Shaping a nanobody interface against YrbA

The site on this target, the YrbA protein of a Gammaproteobacteria bacterium, poses a problem of mixed chemistry. Hydrophobic side chains lie among acidic, basic and neutral polar ones, spread over helices, strands and loops, and a binder must suit them all at once. The structures and changes in binding described here are predicted, not measured.

Target sequence: MSPEDVKKLIEDGVEGAEAIISGEGCSLEATIISDVFEGKSMLAEQKMVYATVNHLIQSGELHALGIKAYTQAEWDEQQGG

Starting nanobody: EVQLVESGGGLVQAGGSLRLSCAASGFISNIANAYWYRQAPGKEREWVAAIILEDMTGYADSVKGRFTISRDNSKNTVYLQMNSLKPEDTAVYYCNVKVFGSRRGRRSYWGQGTQVTVSS

Predicted complex (target, then binder):
């Protein structure tokens, strides 16, 4: 399992998402940008993302995945005006 | 501030069982994910088990089928049931929890560790 595999799984499974993966080995962090997050609870966002990689969690290939979620507008604000 | 207190460690004979607890103190809004790690003397810390959100679980191959991670949200407590213990399981066990915060970040907290010693 590679960070690129995790990126692709998230982007394929979360509507409109761009995922930026950091970290090494089996413990990764994902920054995810998608307007699908608008109006969703944090639990709903987390469930949506973890569902894309659940098989890797269950197999033990992925030990931990941190999640930072942004809408496009929120991401643009973080990048400055 | 969240503080974590592990308990339930001790000395046990091979084949025995222990249940570790990791209780969050102070105000916490919600435990999102919880993990158990262990570190034997002279070795690197290794991942043992994870529980993600309510019920997504994963285990290291060396403990699969013998250990069970669980949580009780009403008590803000995470557990590790360890059965069929082997001398190789001897280590300091640490819990790690990640709590819900903002969508862009989570706070991560570690316990102080609890010693598990399995004698042959």
């Amino acid at each position: 399992m590679s960070p690129e595999d995790v990126k692709k799984l998230i982007e394929d499974g979360v509507e409109g998402a761009e995922a930026i993966i950091s970290g090494e080995g089996c413990s990764l962090e994902a920054t995810i940008i998608s307007d699908v997050f608008e109006g969703k609870s944090m639990l709903a966002e987390q469930k949506m993302v973890y569902a894309t990689v659940n098989h890797l969690i269950q197999s033990g290939e992925l030990h931990a995945l941190g999640i930072k979620a942004y809408t496009q507008a929120e991401w643009d604000e973080q990048q400055g005006g | 501030e969240v503080q974590l207190v592990e308990s339930g460690g001790g000395l046990v004979q091979a084949g025995g069982s222990l249940r570790l607890s990791c209780a969050a103190s102070g105000f916490i809004s919600n435990i999102a994910n919880a993990y158990w790690y262990r570190q034997a003397p002279g070795k690197e810390r290794e991942w043992v088990a994870a529980i993600i959100l309510e019920d997504m679980t994963g285990y290291a191959d060396s403990v699969k089928g013998r250990f069970t991670i669980s949580r009780d949200n009403s008590k803000n407590t995470v557990y590790l049931q360890m059965n069929s213990l082997k001398p190789e399981d001897t280590a300091v066990y640490y819990c790690n929890v990640k709590v819900f915060g903002s969508r862009r970040g989570r706070r991560s907290y570690w316990g102080q560790g609890t010693q598990v010693t399995v004698s042959s």

Numbering is sequential along each chain, with no antibody scheme. At the outset, the binder's CDR2 lies against target Tyr50 and its neighbours, while CDR3 reaches target Met42, Glu45 and Glu74. Each candidate makes substitutions in the reference, the best design so far, and is compared with it.

1. The T57S candidate is predicted to bind about as tightly as the reference. Threonine and serine at this CDR2 position both only graze target Ile57 and Gln58, so the lost methyl group probably does little. The reference stays.

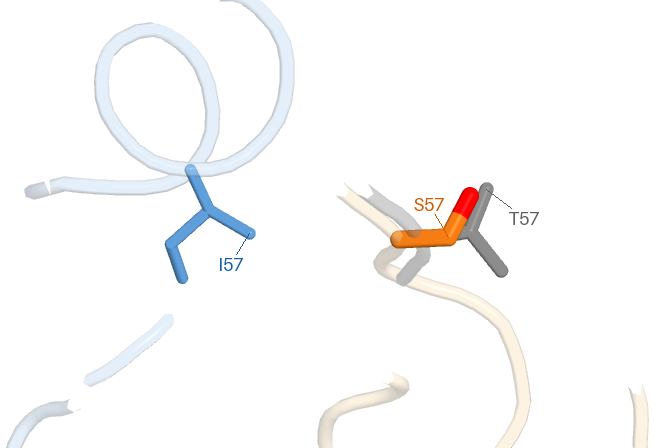
T57S beside target Ile57, with the old side chain gray, the new one orange and target residues blue, as in all close-ups. Throughout, dashed lines are the polar contacts of just the one model drawn; only those that persist from model to model count as bonds in the text.

2. With I52T+R104H+R106I, computed affinity declines, and no reliable bound structure emerges. In the reference, binder Ile52 rests on target Tyr50 and Ile57, Arg104 lies on target Tyr70 and pairs with Glu74, and Arg106 is marginal. Less hydrophobic surface or a lost charge could each be responsible, but the effects cannot be separated. All three are dropped.

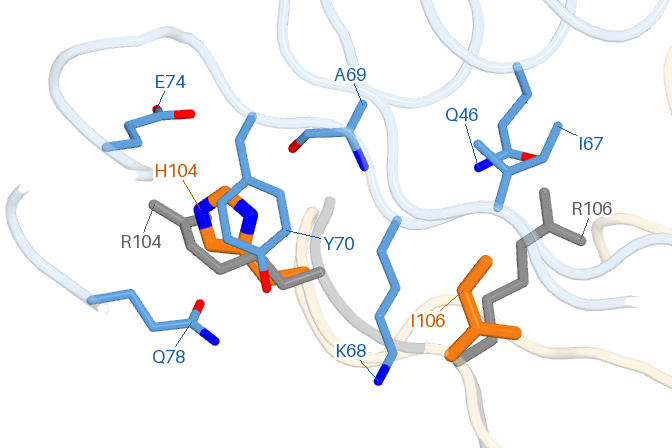
R104H+R106I with target residues including Gln46, Ile67, Tyr70 and Glu74.

3. L53I appears, in the model, to impair binding severely, leaving the binder's placement uncertain. Leu53 of CDR2 nestles among target Leu43, Gln46, Lys47 and Tyr50. Isoleucine is just as large and hydrophobic but branches closer to the backbone, which suggests that shape matters here. Leucine stays.

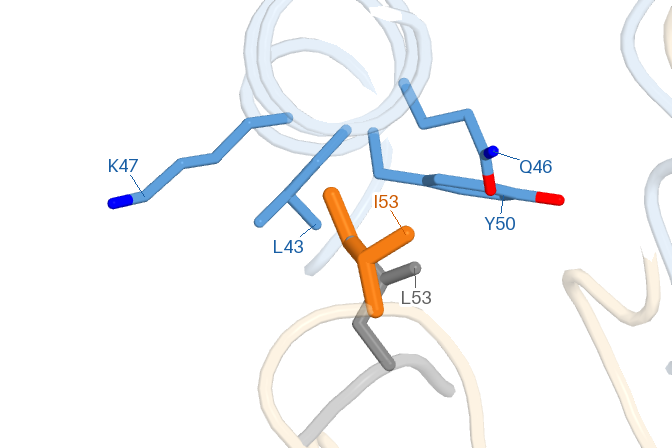
L53I among target Leu43, Gln46, Lys47 and Tyr50.

4. R106E is predicted to bind far more tightly than the reference. In CDR3, Arg106 skims target Gln46 and Ile67, whereas Glu106 skims Gly66. Such light contacts do not explain the gain, though reversing a charge in this arginine-rich loop may ease repulsion within it or with the target's lysines. This candidate becomes the reference.

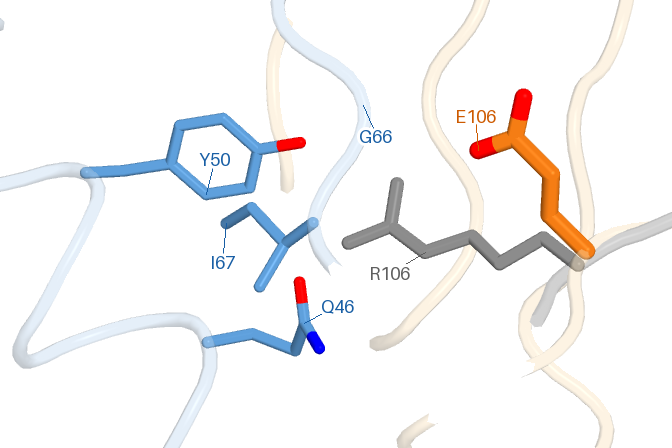
R106E with target Gln46, Tyr50, Gly66 and Ile67.

5. G58E behaves in the calculation as a badly compromised binder, with no dependable bound arrangement. Gly58 of CDR2 only brushes target Ile57 and Gln58. Glycine has no side chain, so glutamate may crowd this close approach or bury a charge without a partner. Glycine is retained.

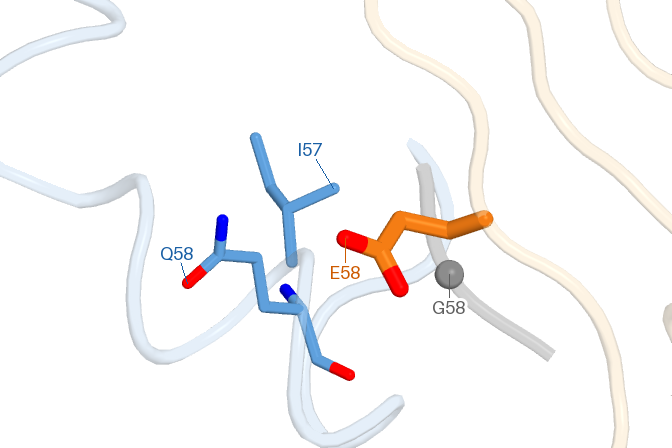
G58E beside target Ile57 and Gln58.

6. The model suggests that Y59H raises affinity. Either ring at this CDR2 position makes only glancing contact with target Gly60. Elsewhere, binder Phe100 takes up packing on target Met42 as binder Ile31 gives it up, so the benefit may be indirect; the local contacts do not account for it. His59 joins the reference.

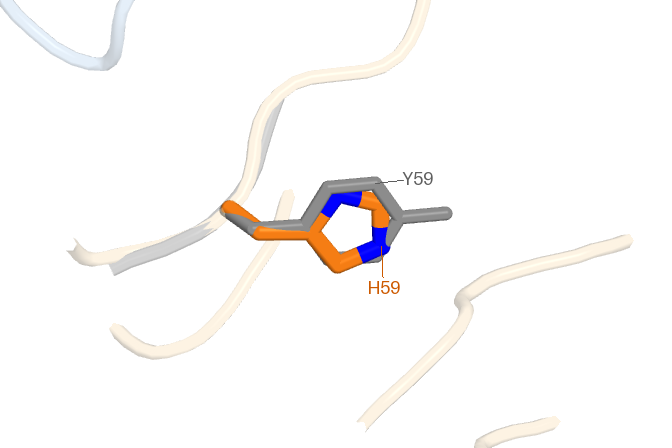
Y59H, with no target residue close enough to be drawn.

7. The A32R+T57S+K98H candidate is expected to bind more tightly than the reference. In CDR1, Ala32 has no stable contact, while Arg32 packs against target Leu43 and Gln46 and hydrogen-bonds to the latter. Position 57 remains peripheral, neither residue at CDR3 position 98 holds a contact, and binder Arg103 stops packing on target Glu45. Arg32 is a plausible contributor, but this combination cannot establish that. All three carry forward.

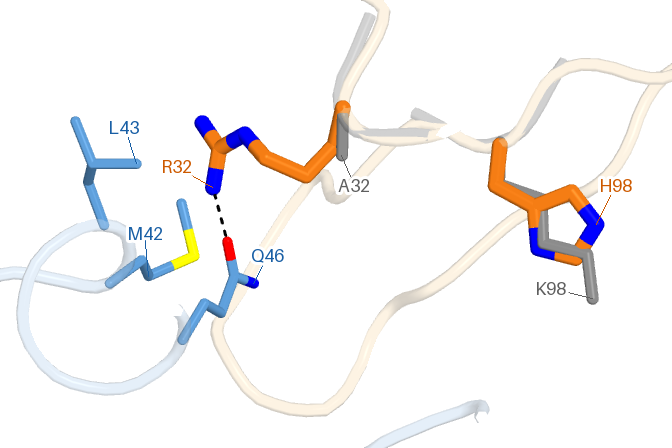
A32R+K98H with target Met42, Leu43 and Gln46.

8. With S57Q, computed affinity is on par with the reference. Despite its longer reach, glutamine merely skims target Ile57 and Gln58, as serine does, and apparently finds no useful partner. Serine stays.

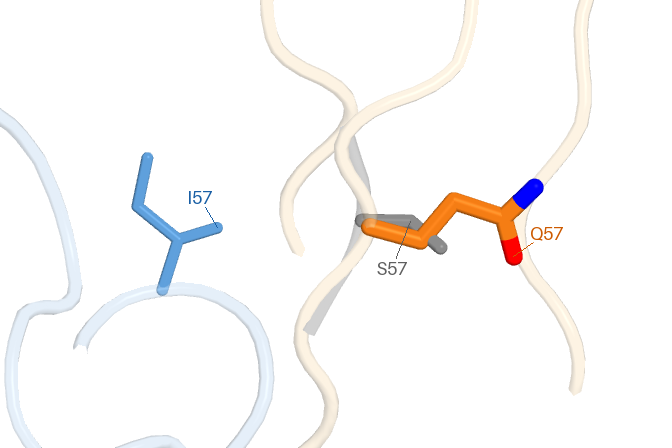
S57Q beside target Ile57.

9. R103K is predicted to impair binding sharply. Arg103 of CDR3 lies against target Met42 and forms salt bridges with Glu45 and Glu74; lysine keeps no stable contact. Binder Arg32 also comes off target Leu43, and binder Arg104 off target Lys68. Positive charge alone seems insufficient, perhaps because arginine's broad guanidinium group can span both carboxylates. The reference is unchanged.

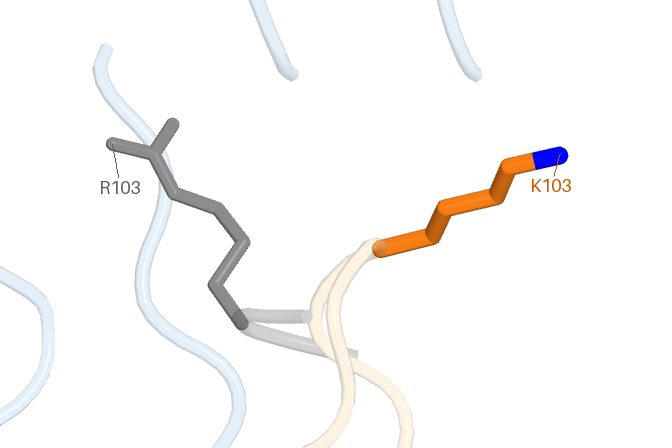
R103K, with the old binder laid onto the new pose and no target residue close enough to be drawn.

10. R32L is computed to be a far looser binder than the reference. Leucine still packs on target Gln46 but cannot hydrogen-bond to it, and the contact with Leu43 goes. Binder Arg103 also loses target Met42 and both salt bridges. Arginine's length and polar tip may therefore help seat the binder so that CDR3 can engage. Arg32 stays.

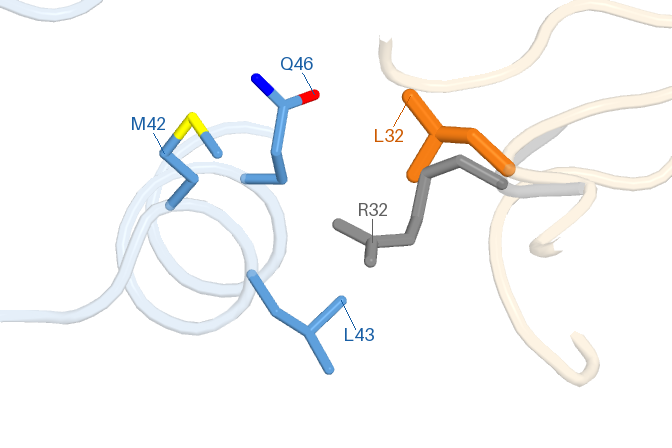
R32L with target Met42, Leu43 and Gln46.

11. R104D behaves in the model as a weaker binder. Arg104 of CDR3 lies along target Lys68 and Tyr70, hydrogen-bonds to the Ala69 backbone and pairs with Glu74. Aspartate keeps none of this, and binder Arg103 loses its own bridge to Glu74. A short, acidic side chain probably both falls short of the strand and repels that glutamate. Arginine is kept.

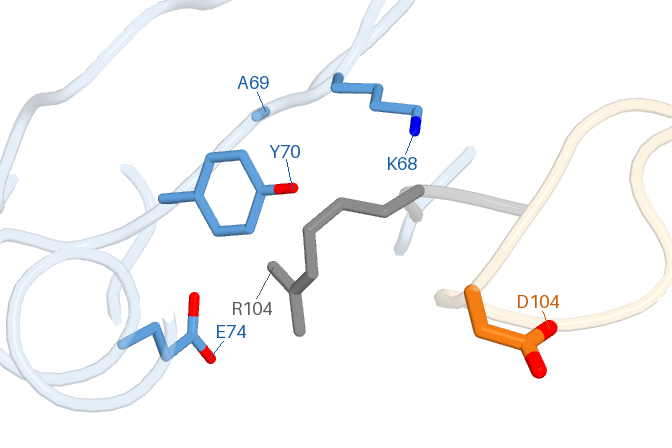
R104D with target Lys68, Ala69, Tyr70 and Glu74.

12. The model suggests that R103Q leaves affinity far lower. Neutral glutamine cannot form the salt bridges to target Glu45 and Glu74 and only brushes Met42. As with lysine, binder Arg32 and Arg104 lose packing on target Leu43 and Lys68, respectively. Together these candidates imply a need for both arginine's charge and its geometry, and Arg103 remains.

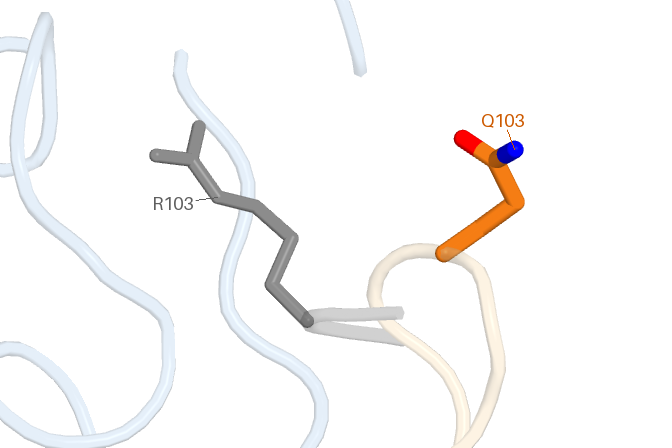
R103Q, with the old binder laid onto the new pose and no target residue close enough to be drawn.

13. The S57T candidate, which restores the starting residue, is predicted to bind about as tightly as the reference. Contact with target Ile57 and Gln58 stays faint, consistent with a tolerant position at the rim. Serine remains.

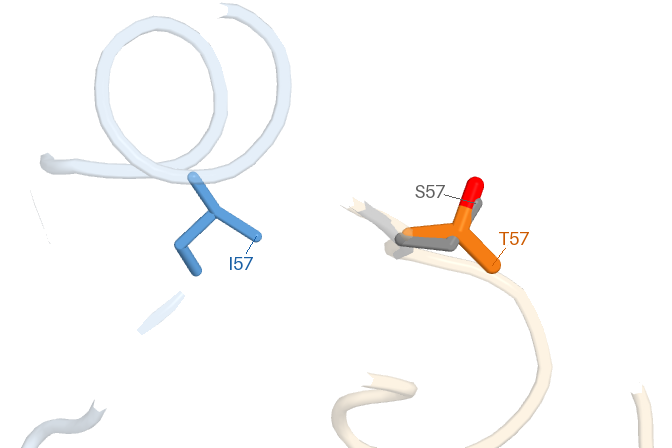
S57T beside target Ile57.

14. With L53H, computed affinity falls steeply. Histidine keeps leucine's contacts with target Gln46, Lys47 and Tyr50 and adds Leu43. Binder Arg103 regains packing on target Glu45, while binder Phe100 loses Gln46. These contacts do not explain the drop. A flat, polar ring may suit this largely nonpolar niche poorly, and the isoleucine result also points to a need for leucine's shape. Leu53 is retained.

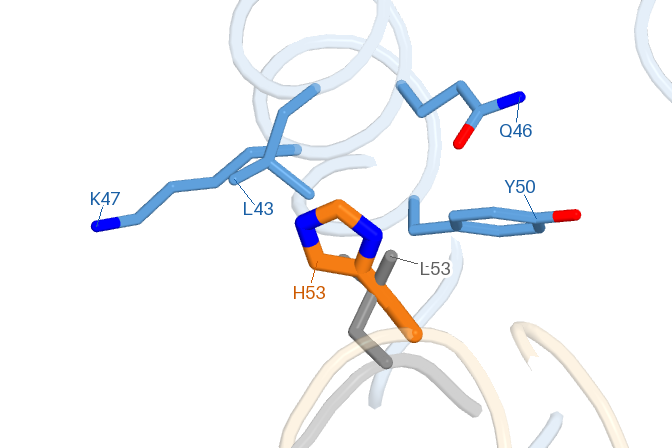
L53H among target Leu43, Gln46, Lys47 and Tyr50.

15. I52R appears, by prediction, to damage binding heavily, and the complex cannot be modelled reliably. Ile52 of CDR2 supplies a compact hydrocarbon surface to target Tyr50 and Ile57. Arginine probably brings too much length and an unpaired charge to that patch. Isoleucine stays.

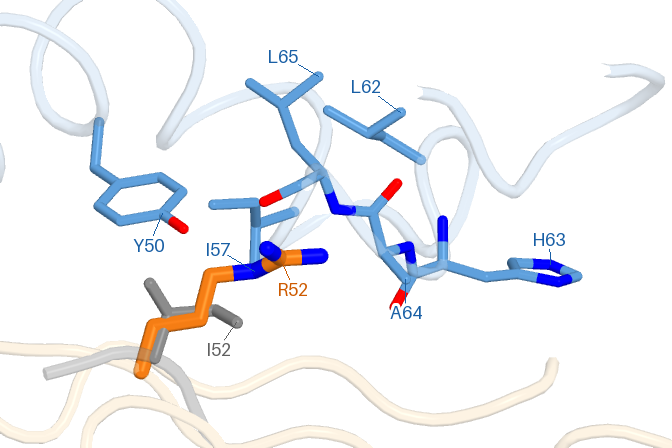
I52R, laid onto the earlier design's pose, with target residues including Tyr50, Ile57, Leu62 and Leu65.

16. N33P+G58L+S102W is predicted to bind far more loosely than the reference, with no trustworthy bound structure. Proline in CDR1 cannot reproduce the hydrogen bond from Asn33 to target Tyr50. Leucine adds bulk where Gly58 approaches target Ile57 and Gln58, and tryptophan does so where Ser102 of CDR3 grazes target Met42. Any of these might be responsible, and none is kept.

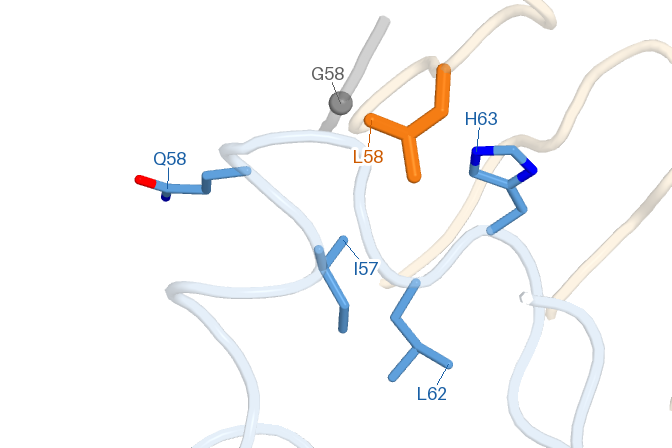
G58L with target Ile57, Gln58, Leu62 and His63.

The best design overall is candidate 7, which carries A32R+T57S+Y59H+K98H+R106E. It is predicted to bind far more tightly than the starting nanobody, and its interface is modelled with confidence.

Final nanobody: EVQLVESGGGLVQAGGSLRLSCAASGFISNIRNAYWYRQAPGKEREWVAAIILEDMSGHADSVKGRFTISRDNSKNTVYLQMNSLKPEDTAVYYCNVHVFGSRRGERSYWGQGTQVTVSS

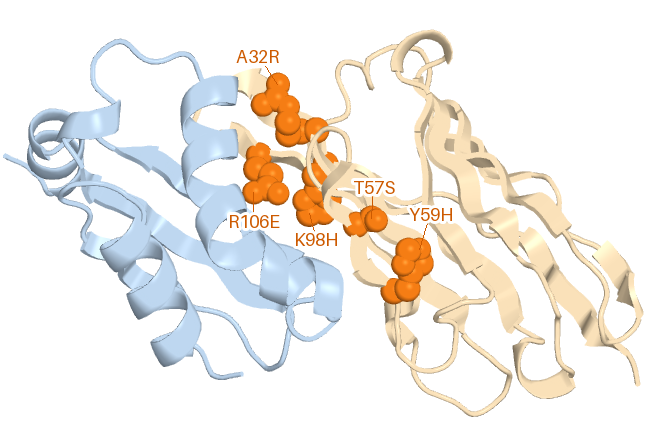
The final complex, with the target pale blue, the binder pale orange and side chains that differ from the start as orange spheres.

Around target Tyr50, the predictions favor closely fitting hydrophobic side chains: leucine at binder position 53 and isoleucine at 52. Binder Met56 packs on the same tyrosine and Asn33 hydrogen-bonds to it. Nearby, binder Phe100 covers target Met42 and Gln46, while framework Tyr35 and Trp47 meet target Ala64 and His63, respectively. These five supporting residues are never varied alone.

At target Glu45 and Glu74, the predictions favor arginine at binder position 103, with Arg104 sharing Glu74. Arginine is also preferred to leucine at 32, facing target Leu43 and Gln46. Yet glutamate is favored at 106, where it hydrogen-bonds to the target's Ile67 backbone in the final model. Histidine is preferred at 59, and position 57 accepts serine, threonine or glutamine.

The predictions argue against altering the shape or polarity at 53, placing a long, charged residue at 52, making 104 acidic, or giving up arginine at 103, even for lysine. Glycine is the safest choice at 58, where both candidates that add a side chain fare far worse.